Substitutions in a nanobody designed against a Psychromonas protein-disulfide isomerase

Target, a Psychromonas protein-disulfide isomerase (possibly a single domain): MQGELYFIYDLYCPWSYASTALIKRIQKKYTQLEIHLCHCDHYDGTSSAGYDQVQRVKAETNMRFSAEYLRFVDSPKKSTVLMNFMTWVQEKQPKKALEILSALQDMHFVDGMILGSKRDFNFIIEDFKLSPPNKVFQDKLTNESEYALSELQELQEFMGTNAFPALLLCVDDNAVLLDHARYLNDENAMITYIETLLESK

Starting binder, a 116-residue nanobody: QVQLQESGGGLVQAGGSLRLSCVASGRTDTLYIDVWFRQAPGKERKFVAAILLNRINYAESVKGRFTISRDNAKNTVHLQMNSLKPEDTAVYYCHSFDLKTRKSYWGKGTQVTVSS

Predicted structure:
Amino acid sequence: MQGELYFIYDLYCPWSYASTALIKRIQKKYTQLEIHLCHCDHYDGTSSAGYDQVQRVKAETNMRFSAEYLRFVDSPKKSTVLMNFMTWVQEKQPKKALEILSALQDMHFVDGMILGSKRDFNFIIEDFKLSPPNKVFQDKLTNESEYALSELQELQEFMGTNAFPALLLCVDDNAVLLDHARYLNDENAMITYIETLLESK
Amino acid sequence: QVQLQESGGGLVQAGGSLRLSCVASGRTDTLYIDVWFRQAPGKERKFVAAILLNRINYAESVKGRFTISRDNAKNTVHLQMNSLKPEDTAVYYCHSFDLKTRKSYWGKGTQVTVSS
């Protein structure tokens, strides 16, 4: 399968964390599938996904959540730095972006890191040999992030939903908004679902 | 550089039909959200219809009367407007959003006037 997959997510979102794991498995089967990561900057410092949402993800998937993360699961989150960092990564390192996202999600949900300041990213910067400008670590959206959000709003208005995580699959003459939440724990069922959708066009 | 050129506007009686076209130049693939907007005098610009591959959206006010389509061979987006009403009077703008580059492009607009 050769095509494009647009993944709308927030790195602090436990459902996005489960969706990333599924996307990585799908990409292993469809190696020609191009993945576009669209961080939606959902958390503004007043809310979190919360304990109840994490328990639902644990009940419906095999995703791991550490005691270290659970200690601050209800603490308000602000996605600004993550939005800035992932926007820069998607622009400058698109081939590494999915792996970097997955690694940052593991650092947050499994290692219990907040990912709110520059030093939290030192391991990722060293391991992936990145050179992000200092502006991505500000508590203010970069111009590039603001532009990316306005572009995402256009896509969300077209799709008729601002729900996240969301997956838009574009293959041949088909643009399909995937109902992937039902298949988070079953990559083979997801693959069958995709193939059935593309055949029924 | 992508450039958009609208055509097909004009004066028509209520109940009549018009077909708008938007020819795009400089496009190299099909991953564009193509949109028709309209702007009545003194009003803000409003969404009319959008298309990406096989997915189509319409504003509620035009559902059943307007049809958006795309001819990829000619890089042209069409808006077939049937059962036109005076409240459809506006400048109609073609808009393209490139999903890969995240860039947006606007045409200059074409006037549609529906007389009673």
């Amino acid at each position: 399968m050769q095509g494009e997959l647009y993944f709308i997510y927030d790195l602090y979102c436990p459902w996005s964390y489960a969706s990333t794991a599924l996307i990585k498995r799908i990409q292993k089967k469809y190696t020609q599938l191009e993945i576009h990561l669209c961080h939606c900057d959902h958390y503004d410092g007043t809310s979190s996904a919360g304990y109840d949402q994490v328990q639902r993800v644990k009940a419906e998937t095999n995703m791991r959540f550490s005691a270290e993360y659970l200690r601050f699961v209800d603490s308000p989150k602000k996605s600004t730095v993550l939005m800035n960092f992932m926007t820069w990564v998607q622009e400058k390192q698109p081939k590494k972006a999915l792996e970097i996202l997955s690694a940052l999600q593991d650092m947050h949900f499994v290692d219990g890191m907040i990912l709110g300041s520059k030093r939290d990213f030192n391991f990722i910067i060293e391991d992936f040999k990145l050179s992000p400008p200092n502006k991505v670590f500000q508590d203010k959206l970069t111009n590039e992030s603001e532009y990316a959000l306005s572009e995402l709003q256009e896509l969300q208005e077209f799709m008729g939903t601002n729900a996240f995580p969301a997956l838009l699959l574009c293959v041949d003459d088909n643009a399909v908004l995937l109902d992937h939440a039902r298949y988070l724990n079953d990559e083979n069922a997801m693959i069958t679902y995709i193939e059935t959708l593309l055949e029924s066009k | 550089q992508v450039q958009l050129q609208e055509s097909g506007g004009g004066l028509v009686q209520a109940g009549g039909s018009l077909r708008l076209s938007c020819v795009a130049s400089g496009r190299t693939d099909t991953l564009y959200i193509d949109v028709w907007f309209r702007q009545a005098p003194g009003k803000e610009r409003k969404f009319v219809a959008a298309i990406l591959l096989n997915r189509i959206n319409y504003a509620e006010s035009v559902k059943g009367r307007f049809t958006i389509s795309r001819d990829n061979a000619k890089n042209t987006v069409h808006l077939q407007m049937n059962s036109l009403k005076p409240e459809d009077t506006a400048v109609y703008y073609c808009h393209s959003f490139d999903l890969k580059t995240r860039k947006s492009y606007w045409g200059k607009g074409t006037q549609v006037t529906v007389s009673s």

Residues were numbered sequentially along each chain, without an antibody numbering scheme. The target site combined a helical face (Tyr147, Glu151, Glu154, Leu155, Phe158), strand residues (Glu4, Tyr6, Cys170, Asn174, Ala175) and the loop residue Asp173. All structures and effects on binding were computed, and none was tested experimentally. Each round modified the baseline, meaning the best design up to that point.

Round 1. Arg55Leu + Asn57Lys + Phe97Leu, scored against the target, gave a predicted gain in affinity and became the baseline. In CDR2, Leu55 packed on target Phe158 and Ala175 as arginine had, plausibly suiting this nonpolar patch better. Lys57 packed on target Phe158, replacing a hydrogen bond to that residue's backbone. In CDR3, Leu97 kept the contacts with target Glu151 and Glu154. The individual contributions were not separated.

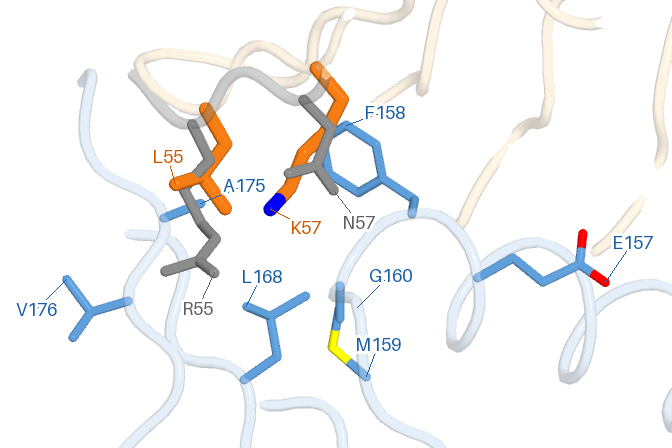
Arg55Leu + Asn57Lys near target Phe158, Met159 and Ala175, with old side chains in gray, new ones in orange and target residues in blue. Only one of the repeated predictions is pictured each time, with dashes for its possible hydrogen bonds; a bond that most other predictions lack is treated as absent in the text.

Round 2. Leu53Phe + Leu97Gly + Lys103Leu made for a much worse predicted binder and was discarded. No reliable pose emerged. Binder Leu53 had nestled against target Cys170, Asp173, Asn174 and Ala175, where a ring may have been too bulky. Glycine removed the side chain that met target Glu151 and Glu154, whereas binder Lys103 had only grazed target Tyr147.

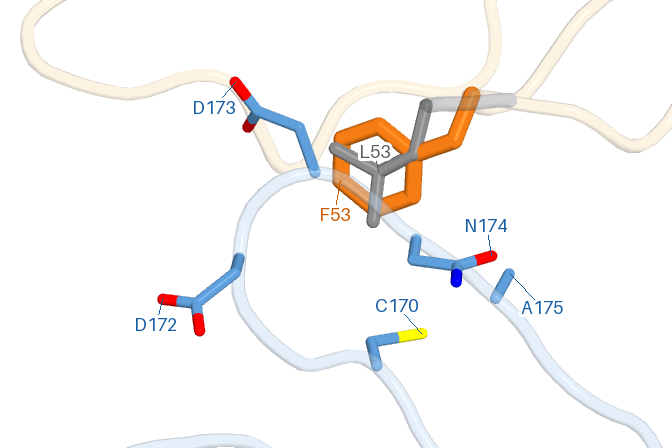
Leu53Phe beside target Cys170, Asp173, Asn174 and Ala175.

Round 3. When Ile33Leu + Ser104Ala was examined, predicted binding was enhanced, and both were kept. In CDR1, Leu33 retained target Phe158 but lost Leu155, which binder Leu99 picked up. Ser104 had made a backbone hydrogen bond to target Tyr147, while Ala104 merely brushed Glu151. Binder Arg102 gained packing on target Cys38, and binder Leu97 lost target Glu154. These mixed changes did not clearly explain the gain.

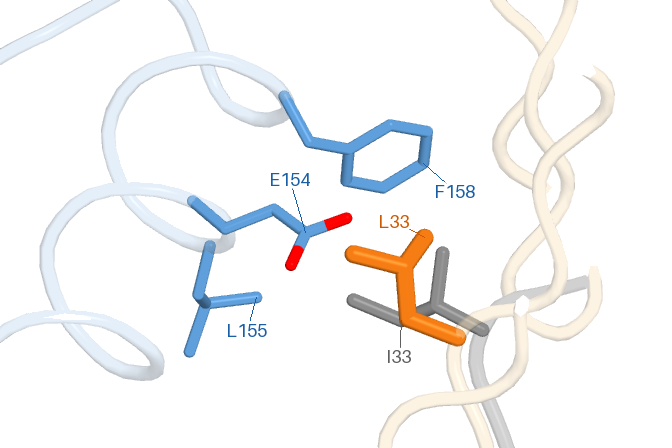
Ile33Leu beside target Glu154, Leu155 and Phe158.

Round 4. Carrying Leu33Gly + Asn54Val, the binder was predicted to bind far worse than the baseline, which stood. The complex could not be modeled with confidence. Glycine removed the side chain resting on target Phe158. Binder Asn54 had packed on target Asn174 and hydrogen-bonded to the backbones of Asp173 and Ala175, an arrangement that nonpolar, β-branched valine may have disrupted.

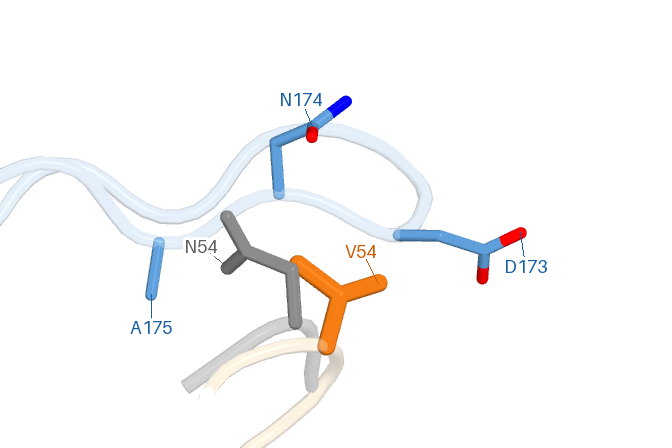
Asn54Val, laid onto the earlier design's pose, with target Asp173, Asn174 and Ala175.

Round 5. Leu33Ala + Leu55Tyr made the binder's expected binding much weaker and was dropped. Its placement on the target was uncertain. Both leucines had packed on target Phe158, and Leu55 also on Ala175. Alanine may have been too short to reach, or tyrosine too large to fit.

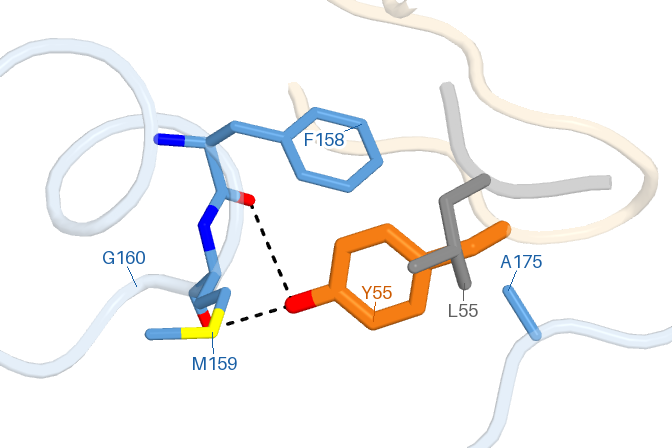
Leu55Tyr near target Phe158, Met159, Gly160 and Ala175.

Round 6. The Ile51Phe + Leu99Asn variant was scored against the baseline, judged far worse in predicted binding, and rejected. It yielded no dependable pose. Binder Leu99 had lain against target Tyr6 and Leu155, a hydrophobic surface probably ill suited to asparagine. Binder Ile51 had scarcely reached target Phe158, so any effect of phenylalanine there may have come through the shape of CDR2.

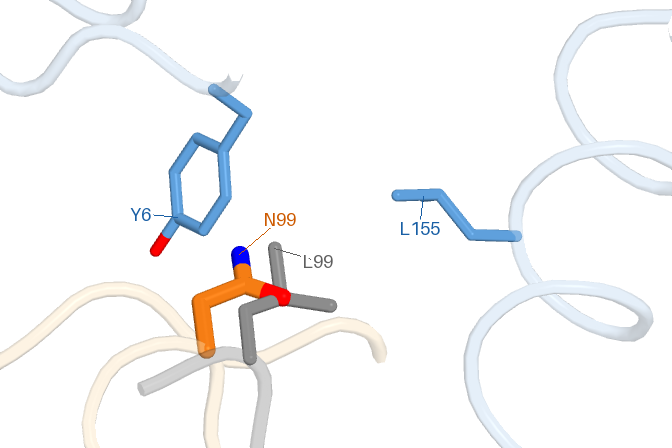
Leu99Asn beside target Tyr6 and Leu155.

Round 7. Leu55Val + Leu97Ile showed a computed loss in affinity and was not kept. Val55 still met target Phe158 and Ala175, and Ile97 added target Glu154 to the existing Glu151 contact. Binder Asn54 and Ala104 also gained interactions, with target Asn174 and Glu151 respectively. The contacts thus did not account for the loss, although β-branched side chains may have fitted less well than leucine.

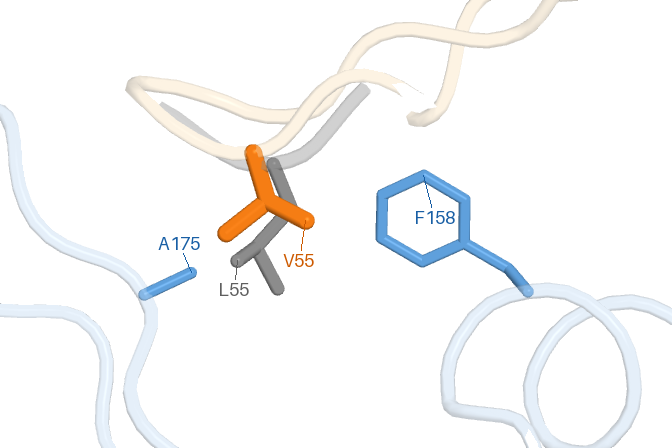
Leu55Val beside target Phe158 and Ala175.

Round 8. Val35Arg + Leu55Met made for a worse predicted binder, leaving the baseline unchanged. Binder Val35 had lain at the edge of contact with target Glu154. Arg35 packed on that glutamate and formed a salt bridge, but binder His95 lost its hydrogen bond to it, suggesting that one polar partner displaced another. Met55 preserved the contacts with target Phe158 and Ala175.

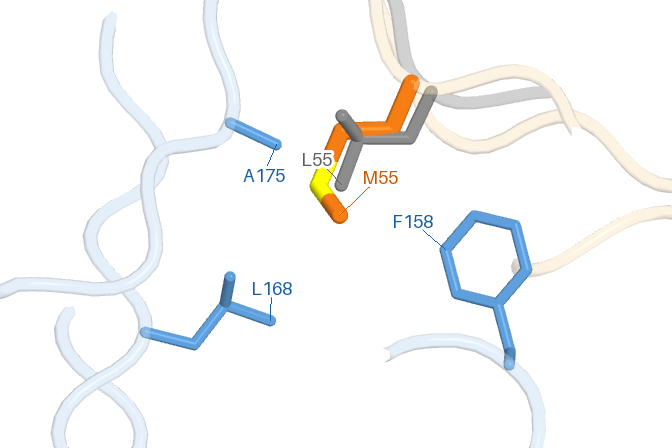
Leu55Met beside target Phe158, Leu168 and Ala175.

Round 9. With Leu31Pro + Arg102Leu, modeled binding was enhanced, and this variant became the baseline. In CDR1, Pro31 kept target Glu4 and Cys170 but lost Tyr6. In CDR3, Leu102 kept target Ala148, giving up arginine's hydrogen bond to that residue's backbone and its packing on Cys38. The lost contacts did not explain the gain. Proline may have stiffened its loop, or leucine may have better suited the nonpolar surroundings.

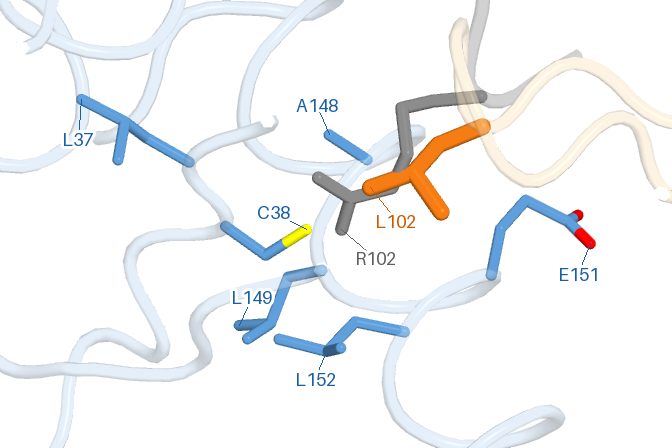
Arg102Leu among target Cys38, Ala148, Glu151 and Leu152.

Round 10. Carrying Leu55Phe + Lys103Arg, the binder was expected to bind far worse than the baseline and was set aside. Phe55 still packed on target Phe158 and Ala175, Arg103 lay on target Tyr147 as lysine had, and binder Lys100 gained a salt bridge with target Glu34. Nothing in these contacts explained the decline, though crowding by a ring at position 55 would also fit round 5.

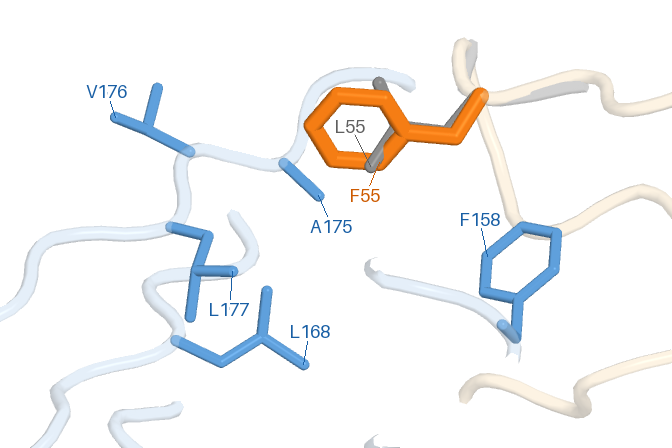
Leu55Phe near target Phe158, Leu168, Ala175 and Leu177.

Round 11. Leu52Lys + Leu97Lys made predicted binding much poorer and was discarded. No trustworthy pose was found. Binder Leu52 had packed on target Phe158 and Ala175, where burying a charge would probably be costly. Lys97 might have paired with target Glu151, which leucine had contacted, but any such benefit did not rescue the variant.

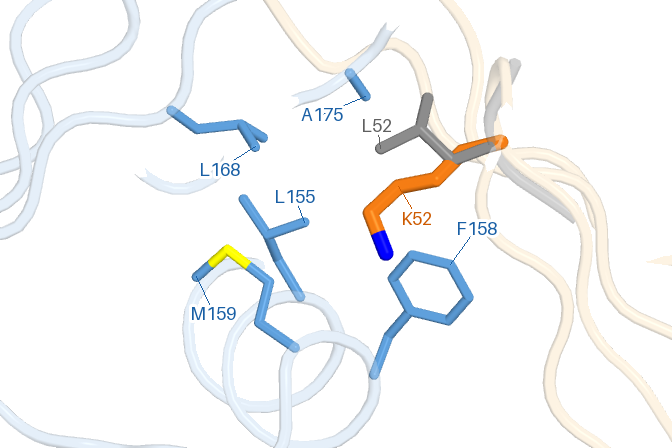
Leu52Lys, laid onto the earlier design's pose, near target Leu155, Phe158 and Ala175.

Round 12. The Leu33Phe + Leu97Asp variant was judged far worse than the baseline in computed binding and was not retained. Phe33 added target Glu154 to the Leu155 and Phe158 contacts that leucine made in this baseline. Asp97 placed a negative charge close to target Glu151, a likely source of repulsion. Binder His95 gained a hydrogen bond to target Glu151 but stopped packing on Glu154.

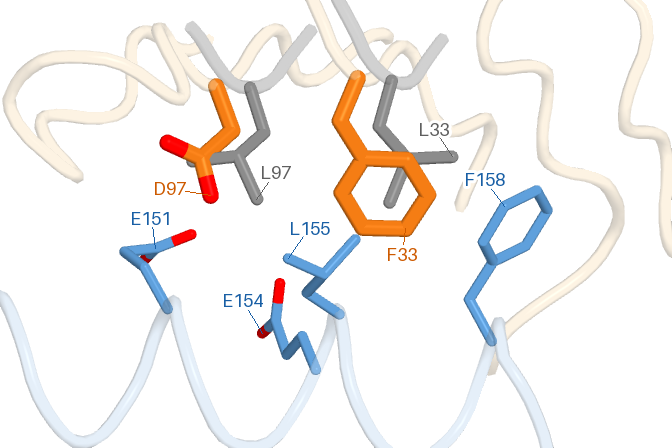
Leu33Phe + Leu97Asp beside target Glu151, Glu154, Leu155 and Phe158.

Round 13. Leu53Ile + Asn54Lys gave a large predicted loss in affinity, and the baseline stood. Ile53 kept leucine's partners, target Cys170, Asp173, Asn174 and Ala175. Lys54 formed a salt bridge with target Asp173 but lost the hydrogen bonds to the Asp173 and Ala175 backbones and the packing on Asn174. Binder His95 again lost its packing on target Glu154. The ion pair was probably a poor exchange for the backbone bonds.

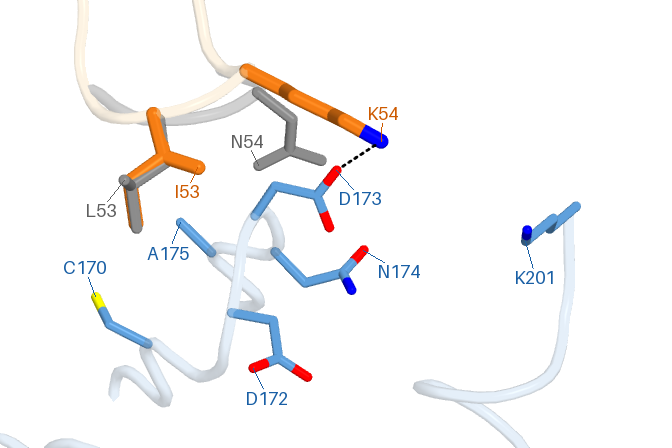
Leu53Ile + Asn54Lys beside target Cys170, Asp173, Asn174 and Ala175.

Round 14. Leu52Ile + Asn54Gln made for a much worse predicted binder and was rejected. Despite the conservative chemistry, the pose was unresolved. Isoleucine moved a branch point where leucine had met target Phe158 and Ala175, and glutamine lengthened the amide side chain beside target Asp173 to Ala175. Either may have upset a close CDR2 fit.

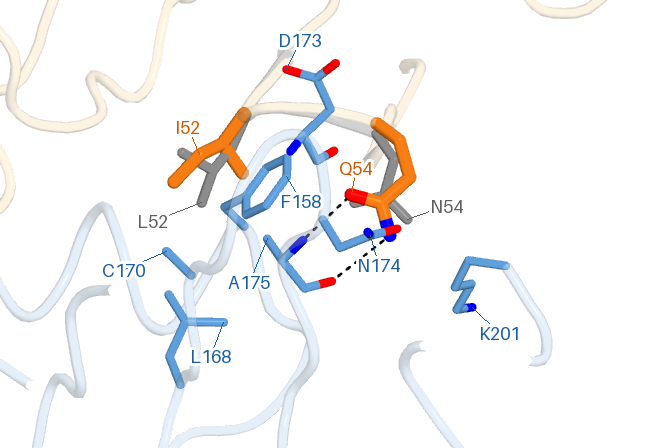
Leu52Ile + Asn54Gln near target Phe158, Asp173, Asn174 and Ala175.

Round 15. When Asp98Glu + Thr101Lys was examined, predicted binding was enhanced, and both were kept. Neither CDR3 position contacted the target steadily, before or after. Binder Leu102 gained packing on target Glu151, while binder Leu33 lost target Leu155. The effect was presumably indirect, perhaps through loop conformation or charge.

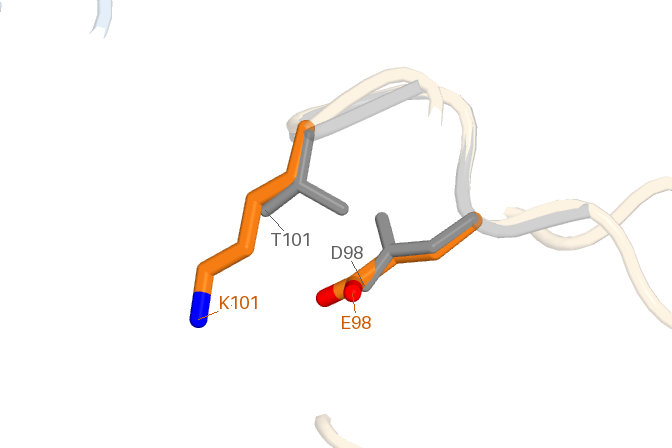
Asp98Glu + Thr101Lys, with no target residue close enough to be drawn.

The round 15 design was the best overall, with a confidently modeled interface and far better predicted binding than the start. It carried Leu31Pro + Ile33Leu + Arg55Leu + Asn57Lys + Phe97Leu + Asp98Glu + Thr101Lys + Arg102Leu + Ser104Ala.

Final binder: QVQLQESGGGLVQAGGSLRLSCVASGRTDTPYLDVWFRQAPGKERKFVAAILLNLIKYAESVKGRFTISRDNAKNTVHLQMNSLKPEDTAVYYCHSLELKKLKAYWGKGTQVTVSS

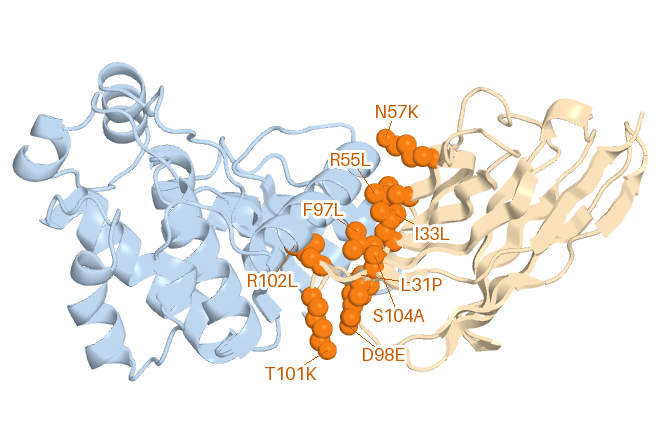
The whole final complex, with the target in pale blue, the binder in pale orange and side chains differing from the start as orange spheres.

Because substitutions were always combined, preferences at single positions remained inferences. The predictions favored binder leucines at 33, 52 and 55 around target Phe158, flanked by Ala50 and Lys57. They also favored binder Leu53 against target Cys170 to Ala175, and Asn54 hydrogen-bonded to the target backbone at Asp173 and Ala175. Nonpolar binder side chains covered the rest: Pro31 and Leu99 at target Tyr6, Leu97 at Glu151, and Leu102 at Cys38, Ala148 and Leu152. Polar links joined binder His95 to target Glu154, Lys100 to Glu34, and the Ala104 backbone to Tyr147.

The predictions disfavored variants with rings at binder positions 33, 53 or 55, very small residues at 33, charge at 52 or 97, asparagine at 99, or any tested replacement of Asn54. Overall, they favored leucine-sized packing and intact hydrogen bonds over added bulk or salt bridges gained at the expense of those bonds.